Reading an antibody interface with a Runella DUF2642 protein

The target is a DUF2642 domain-containing protein from Runella: MGKRLIRVFQAQLSARTSELLNREINVVLKSDQTFFGRCLKIENQLLFLEDQRMHLHTLAFTQIDTVVYDQSATF

The starting binder is an antibody Fv with a heavy and a light chain: VH: QVQLVQSGAEVKKPGASVKVSCKAFGYTLIFHTMHWVRQAPGQGLEWVGWINTFRGKTRYAQKFQGRVTMTRDTSISTAYMELSRLRSDDTAVYYCAREDNSDGGYPLDYWGQGTMVTVSS VL: DIQMTQSPSSVSASVGDRVTIACQASQSISNSLNWYQQRPGKAPQLLIYKASTLQSGVPSRFSGSGSGTDFTLTINSLQPEDFATYYCQQDSSNPFTFGGGTKLEIK

The site lies mostly on the target's strands, around Glu50 to Thr58, with Arg53 in a loop. The binder's heavy CDR2 meets target Glu50, Met54 and Leu56, heavy CDR3 lies against target His55 and His57, and light CDR3 reaches target Arg53. Residues called heavy or light belong to the binder and are numbered sequentially along each chain. All structures and binding effects here are computed, and none is measured.

Each variant is built on the best design so far, the template, and compared with it.

With heavy N101V, the binder's predicted hold on the target is essentially unchanged. Heavy Asn101, in CDR3, hydrogen-bonds to target His57 and the backbone of Leu56. Valine keeps only the packing against His57, and heavy Thr33 also loses its bond to the Leu56 backbone. Compact nonpolar packing may make up for the missing bonds. The template keeps asparagine.

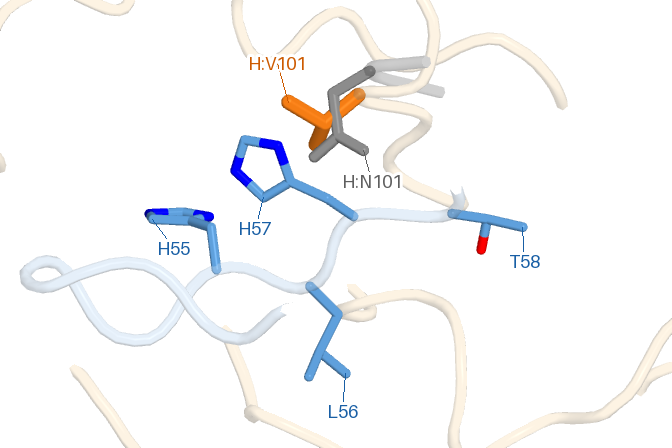
Heavy N101V is shown with the old side chain in gray, the new one in orange and target His55 to Thr58 in blue. Throughout, dashed lines are the polar contacts of just the one model drawn; the text counts only contacts that most of the models share.

If heavy W50Y and T53V are tested together, they should come out about level with the template. In CDR2, heavy Trp50 rests against target Met54 and His55 and hydrogen-bonds to the latter. Tyrosine preserves the His55 contacts and trades Met54 for a bond to the target Arg53 backbone, suggesting that another polar aromatic can serve here. Heavy position 53 only grazes target Leu56 either way. Neither substitution is kept.

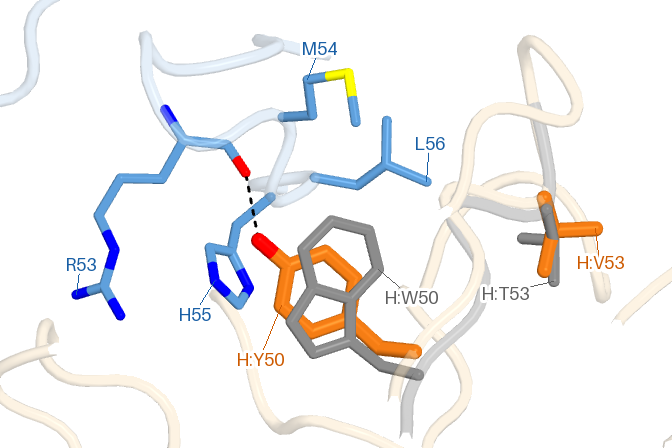
Heavy W50Y and T53V appear beside target Arg53 to Leu56.

The modelled interaction between the target and the heavy R55H variant suffers badly. Heavy Arg55, in CDR2, lies against target Glu50 and forms a salt bridge with it. Histidine is shorter and mostly uncharged, so it probably cannot maintain that pairing, though the variant yields no reliable structure to check. Arginine stays.

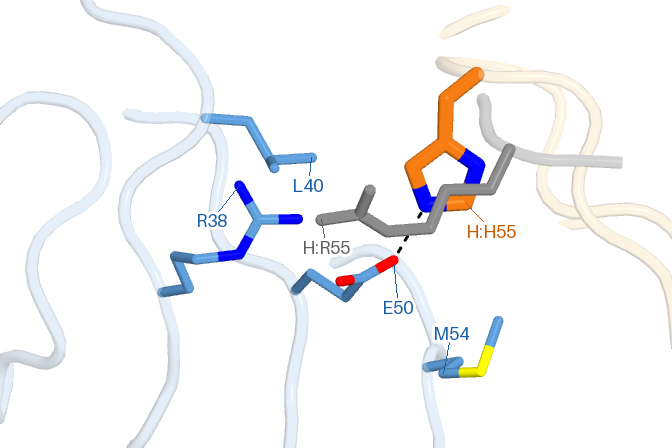
Heavy R55H is drawn with target Arg38, Leu40, Glu50 and Met54.

The variant combining heavy S102I and light S93Y is predicted to bind less strongly than the template. The backbone of heavy Ser102 hydrogen-bonds to target Gln63, whereas isoleucine merely brushes that area. Nearby bonds shift, and heavy Phe31 loses its backbone bond to target Thr58. Light position 93 hardly reaches target Arg53 before or after. The added bulk seems to buy little, but the blame cannot be assigned to either substitution, and both are dropped.

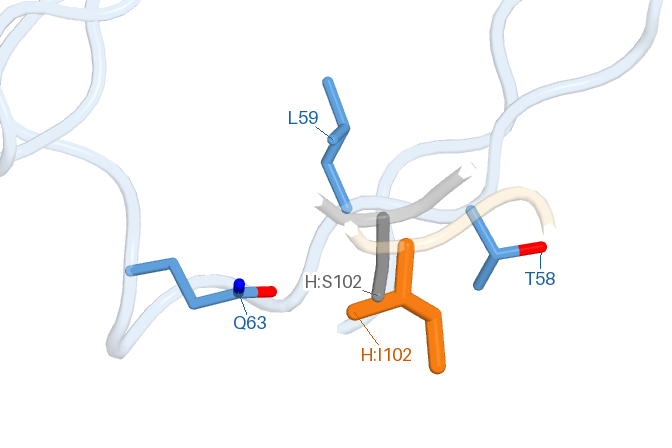
Heavy S102I is shown near target Thr58, Leu59 and Gln63.

The heavy N101Y change is expected to hurt binding severely. Asparagine fits against target Leu56 and His57, while the tyrosine variant cannot be placed on the target with confidence. Since valine is tolerated without asparagine's hydrogen bonds, the size of the ring is the likelier problem. The template stands.

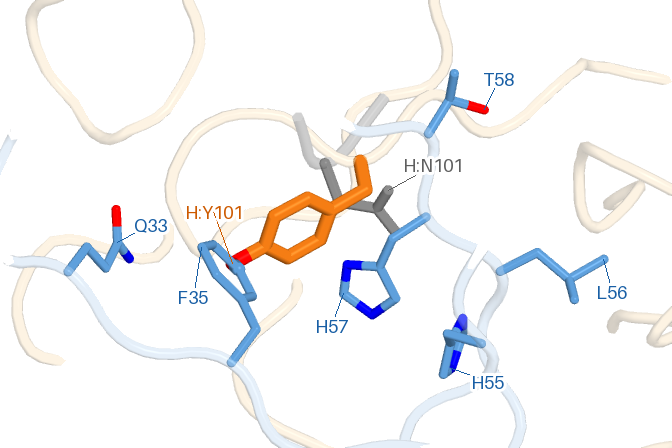
Heavy N101Y appears with target Gln33, Phe35 and His55 to Thr58.

With heavy S102G and G104T, the binder's computed hold on the target tightens. The backbone bond from heavy position 102 moves from target Gln63 to His57. Heavy Thr104 makes no consistent contact, where glycine skimmed target Gln33 and Phe35. Around them, heavy Asn101 gains hydrogen bonds to target Thr58, including a backbone-to-backbone link, and heavy Asp103 settles against target Phe35. Bonds to the target Leu56 backbone are lost, as is the one from heavy Phe31 to target Thr58.

Glycine's flexibility may let CDR3 lie differently along the strand, although the pair's effects cannot be separated. Both substitutions enter the template.

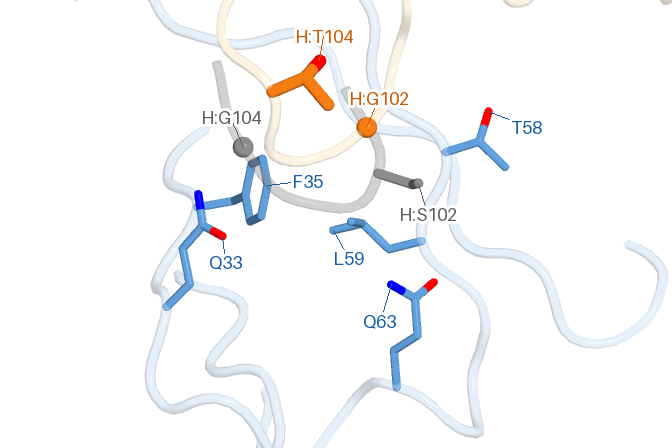
Heavy S102G and G104T are drawn with target Gln33, Phe35, Thr58, Leu59 and Gln63.

A variant with heavy F31I and F54K should come out far behind the template. Heavy Phe31, in CDR1, leans on target Phe48, and heavy Phe54, in CDR2, covers target Leu40 and Leu56. No dependable complex emerges for the variant. Removing both rings and bringing a charge to this hydrophobic patch is a plausible cause, though either substitution could dominate. Both phenylalanines stay.

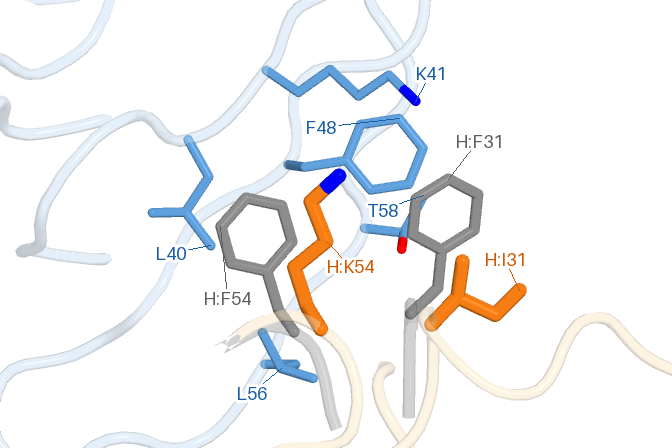
Heavy F31I and F54K are shown with target Leu40, Lys41, Phe48, Leu56 and Thr58.

The predicted interaction between the target and the heavy T53M variant suffers. Threonine and methionine alike make only glancing contact with target Leu56 from this CDR2 position, so the contacts do not explain the loss. Threonine is retained.

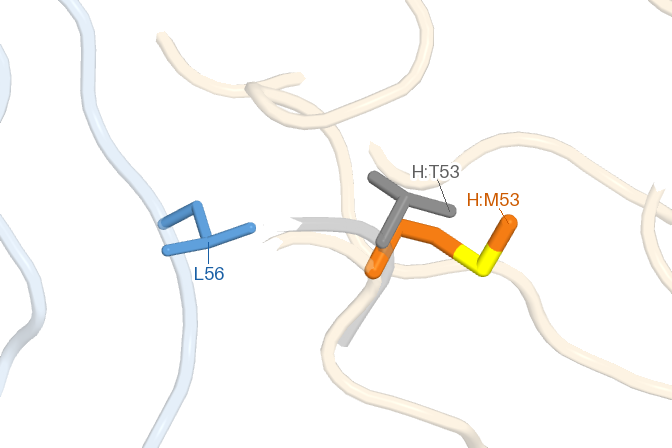
Heavy T53M appears next to target Leu56.

The light N94D variant is predicted to bind more strongly than the template. Light Asn94, in CDR3, scarcely meets target Arg53, but aspartate forms a salt bridge with it, and the backbone of light Asp91 gains a bond to the same arginine. In heavy CDR3, Asp103 takes over the bond to target His57 from Gly102, and Thr104 takes over the packing on target Phe35. Light Phe96 loses contact with target His55. The likely benefit is a complementary charge with almost no change in size, and the substitution is carried forward.

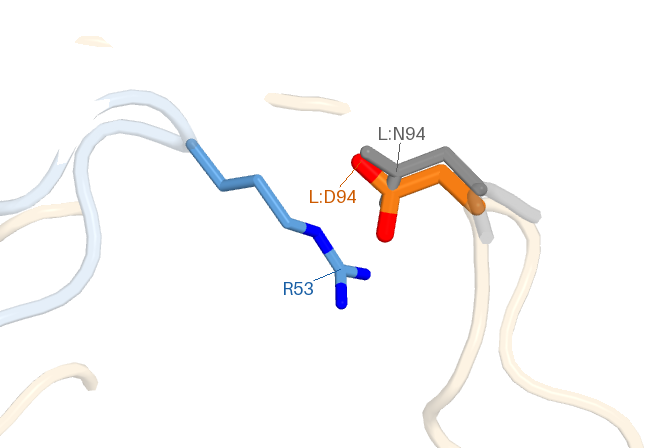
Light N94D is shown beside target Arg53.

Together, heavy W50L and N52T hurt predicted binding sharply. Heavy Trp50 covers target Met54 and His55, while heavy Asn52 hydrogen-bonds to target Glu50 and the Met54 backbone and touches Leu56. The variant has no trustworthy bound structure. Leucine lacks the ring and polar group that tryptophan and tyrosine share, and threonine may be too short to replace asparagine. Either could account for the result, and neither is kept.

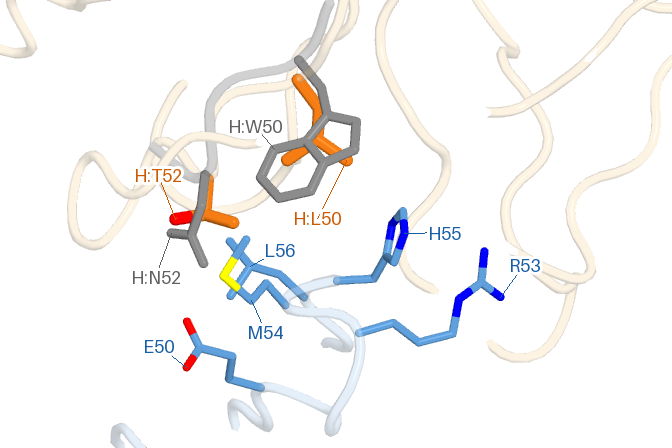
Heavy W50L and N52T are drawn with target Glu50 and Arg53 to Leu56.

With heavy N101T, the binder's modelled hold on the target loosens. Threonine still sits against target His57 and Thr58 but gives up asparagine's hydrogen bonds to Thr58, while heavy Thr33 regains its bond to the target Leu56 backbone. The similarly shaped valine is neutral on the starting design, which lacks those Asn101 bonds to Thr58, so asparagine may matter more now that the CDR3 contacts have shifted. It stays.

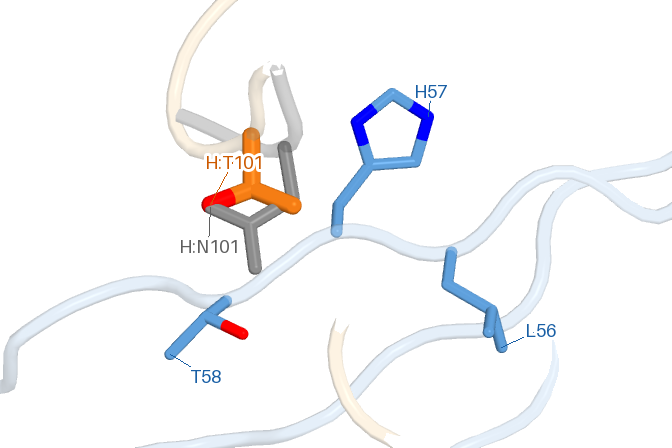
Heavy N101T appears alongside target Leu56, His57 and Thr58.

If heavy K57I is tested, it should come out ahead of the template. Both side chains lie against target Met54 from CDR2, and a branched hydrocarbon plausibly suits methionine better than a charged lysine does. Heavy Asn101 also gains a backbone bond to target His57, and heavy Arg55 no longer sits close to the like charge of target Arg38. Isoleucine joins the template.

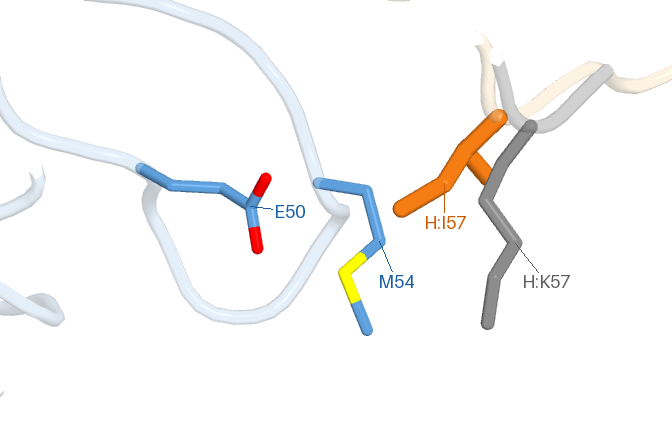
Heavy K57I is shown with target Glu50 and Met54.

The computed interaction between the target and the heavy T33N variant suffers greatly. Heavy Thr33, in CDR1, hydrogen-bonds to the target Leu56 backbone. Asparagine instead rests against Leu56 and bonds to target His55, while heavy Trp50 loses its own bond to that histidine. The backbone bond from heavy Asn101 to target His57 also goes, and heavy Arg55 is again near target Arg38. The longer side chain appears to upset a closely fitted network, so threonine remains.

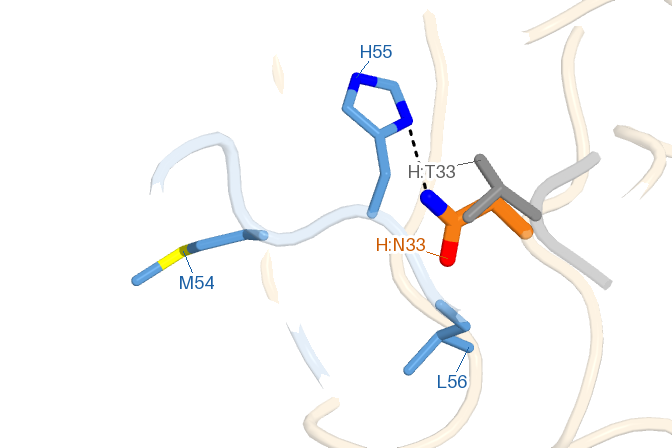
Heavy T33N is drawn beside target Met54, His55 and Leu56.

The variant carrying heavy T33A and light D91G is expected to bind less strongly than the template. Alanine has no hydroxyl to offer the target Leu56 backbone, and heavy Trp50 again loses its bond to target His55. Light position 91 binds target Arg53 through its backbone, which glycine still does. This points toward the heavy substitution without isolating it. Both are set aside.

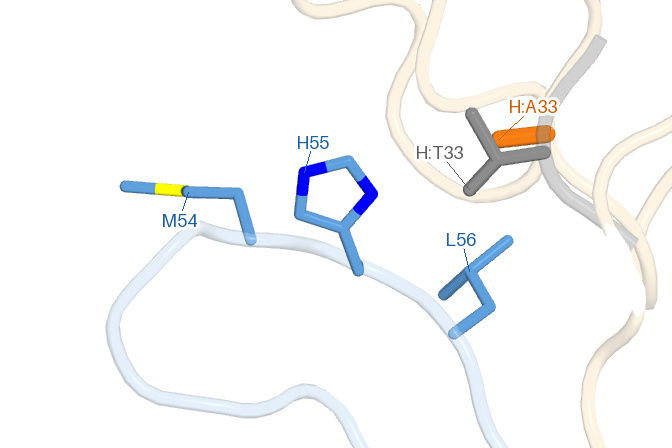
Heavy T33A appears with target Met54, His55 and Leu56.

Pairing heavy T33N with heavy T104G hurts predicted binding by a wide margin. Asparagine again replaces the bond to the target Leu56 backbone with packing, and glycine largely gives up threonine's contact with target Gln33 and Phe35. Heavy Trp50 and Asn101 lose hydrogen bonds, which new contacts from heavy Phe31 to target Leu46 and Thr58 apparently cannot offset. T33N causes a large loss alone, so the cost of T104G is unclear. The template is unchanged.

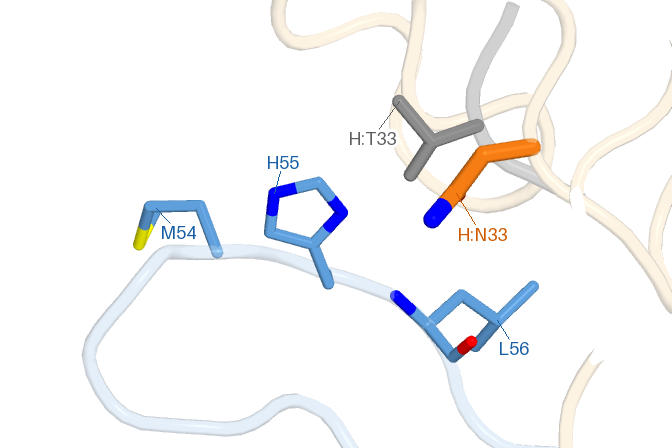
Heavy T33N, from the paired variant, is shown against target Met54, His55 and Leu56.

With heavy N101T on the template that now includes heavy Ile57, the predicted hold on the target loosens. Threonine keeps the packing on target His57 and Thr58 and bonds to the Thr58 backbone, but the bonds made by heavy Asn101's own backbone disappear. Asparagine seems better at keeping this version of the loop aligned with the strand, and it is retained.

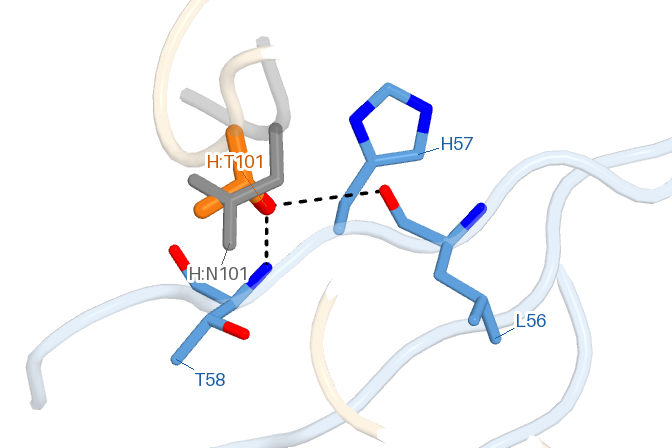
Heavy N101T is drawn with target Leu56, His57 and Thr58.

The best design overall carries heavy K57I, S102G and G104T with light N94D, and is predicted to bind far better than the start: VH: QVQLVQSGAEVKKPGASVKVSCKAFGYTLIFHTMHWVRQAPGQGLEWVGWINTFRGITRYAQKFQGRVTMTRDTSISTAYMELSRLRSDDTAVYYCAREDNGDTGYPLDYWGQGTMVTVSS VL: DIQMTQSPSSVSASVGDRVTIACQASQSISNSLNWYQQRPGKAPQLLIYKASTLQSGVPSRFSGSGSGTDFTLTINSLQPEDFATYYCQQDSSDPFTFGGGTKLEIK

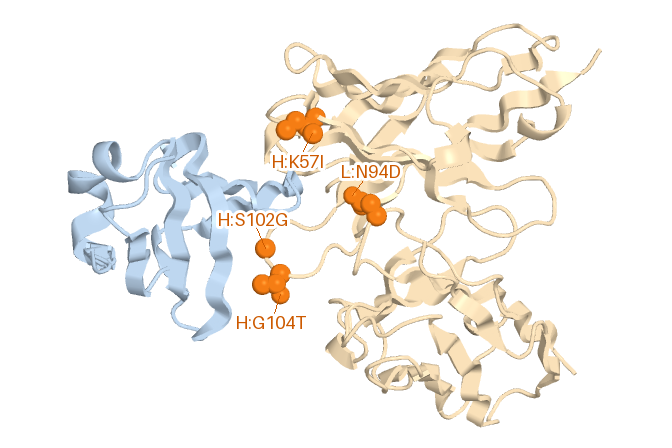
The whole final complex is shown with the target in pale blue, the binder in pale orange and the side chains that differ from the start as orange spheres.

The final interface is modelled with confidence, and the predictions favor a binder that hydrogen-bonds along the target's Met54 to Thr58 strand while covering the hydrophobic side chains on and beside it. For the bonds, that means a small hydroxyl at heavy Thr33, asparagine at heavy 52 and 101, and heavy Gly102 together with Thr104. For the cover, it means heavy Phe31 on target Phe48, heavy Phe54 on target Leu40 and Leu56, and heavy Ile57 on target Met54. A hydrogen-bonding aromatic at heavy 50 does both jobs at target His55. Heavy Glu99 and Tyr106 also contact that histidine, but no variant probes them.

The predictions also favor complementary charges, with heavy Arg55 opposite target Glu50 and light Asp94 near target Arg53, although the latter salt bridge does not appear in the final model. They disfavor a large ring at heavy 101, threonine there once the CDR3 contacts have shifted, asparagine at heavy 33, methionine at heavy 53, histidine at heavy 55, and combinations that strip the aromatic rings from heavy CDR1 and CDR2.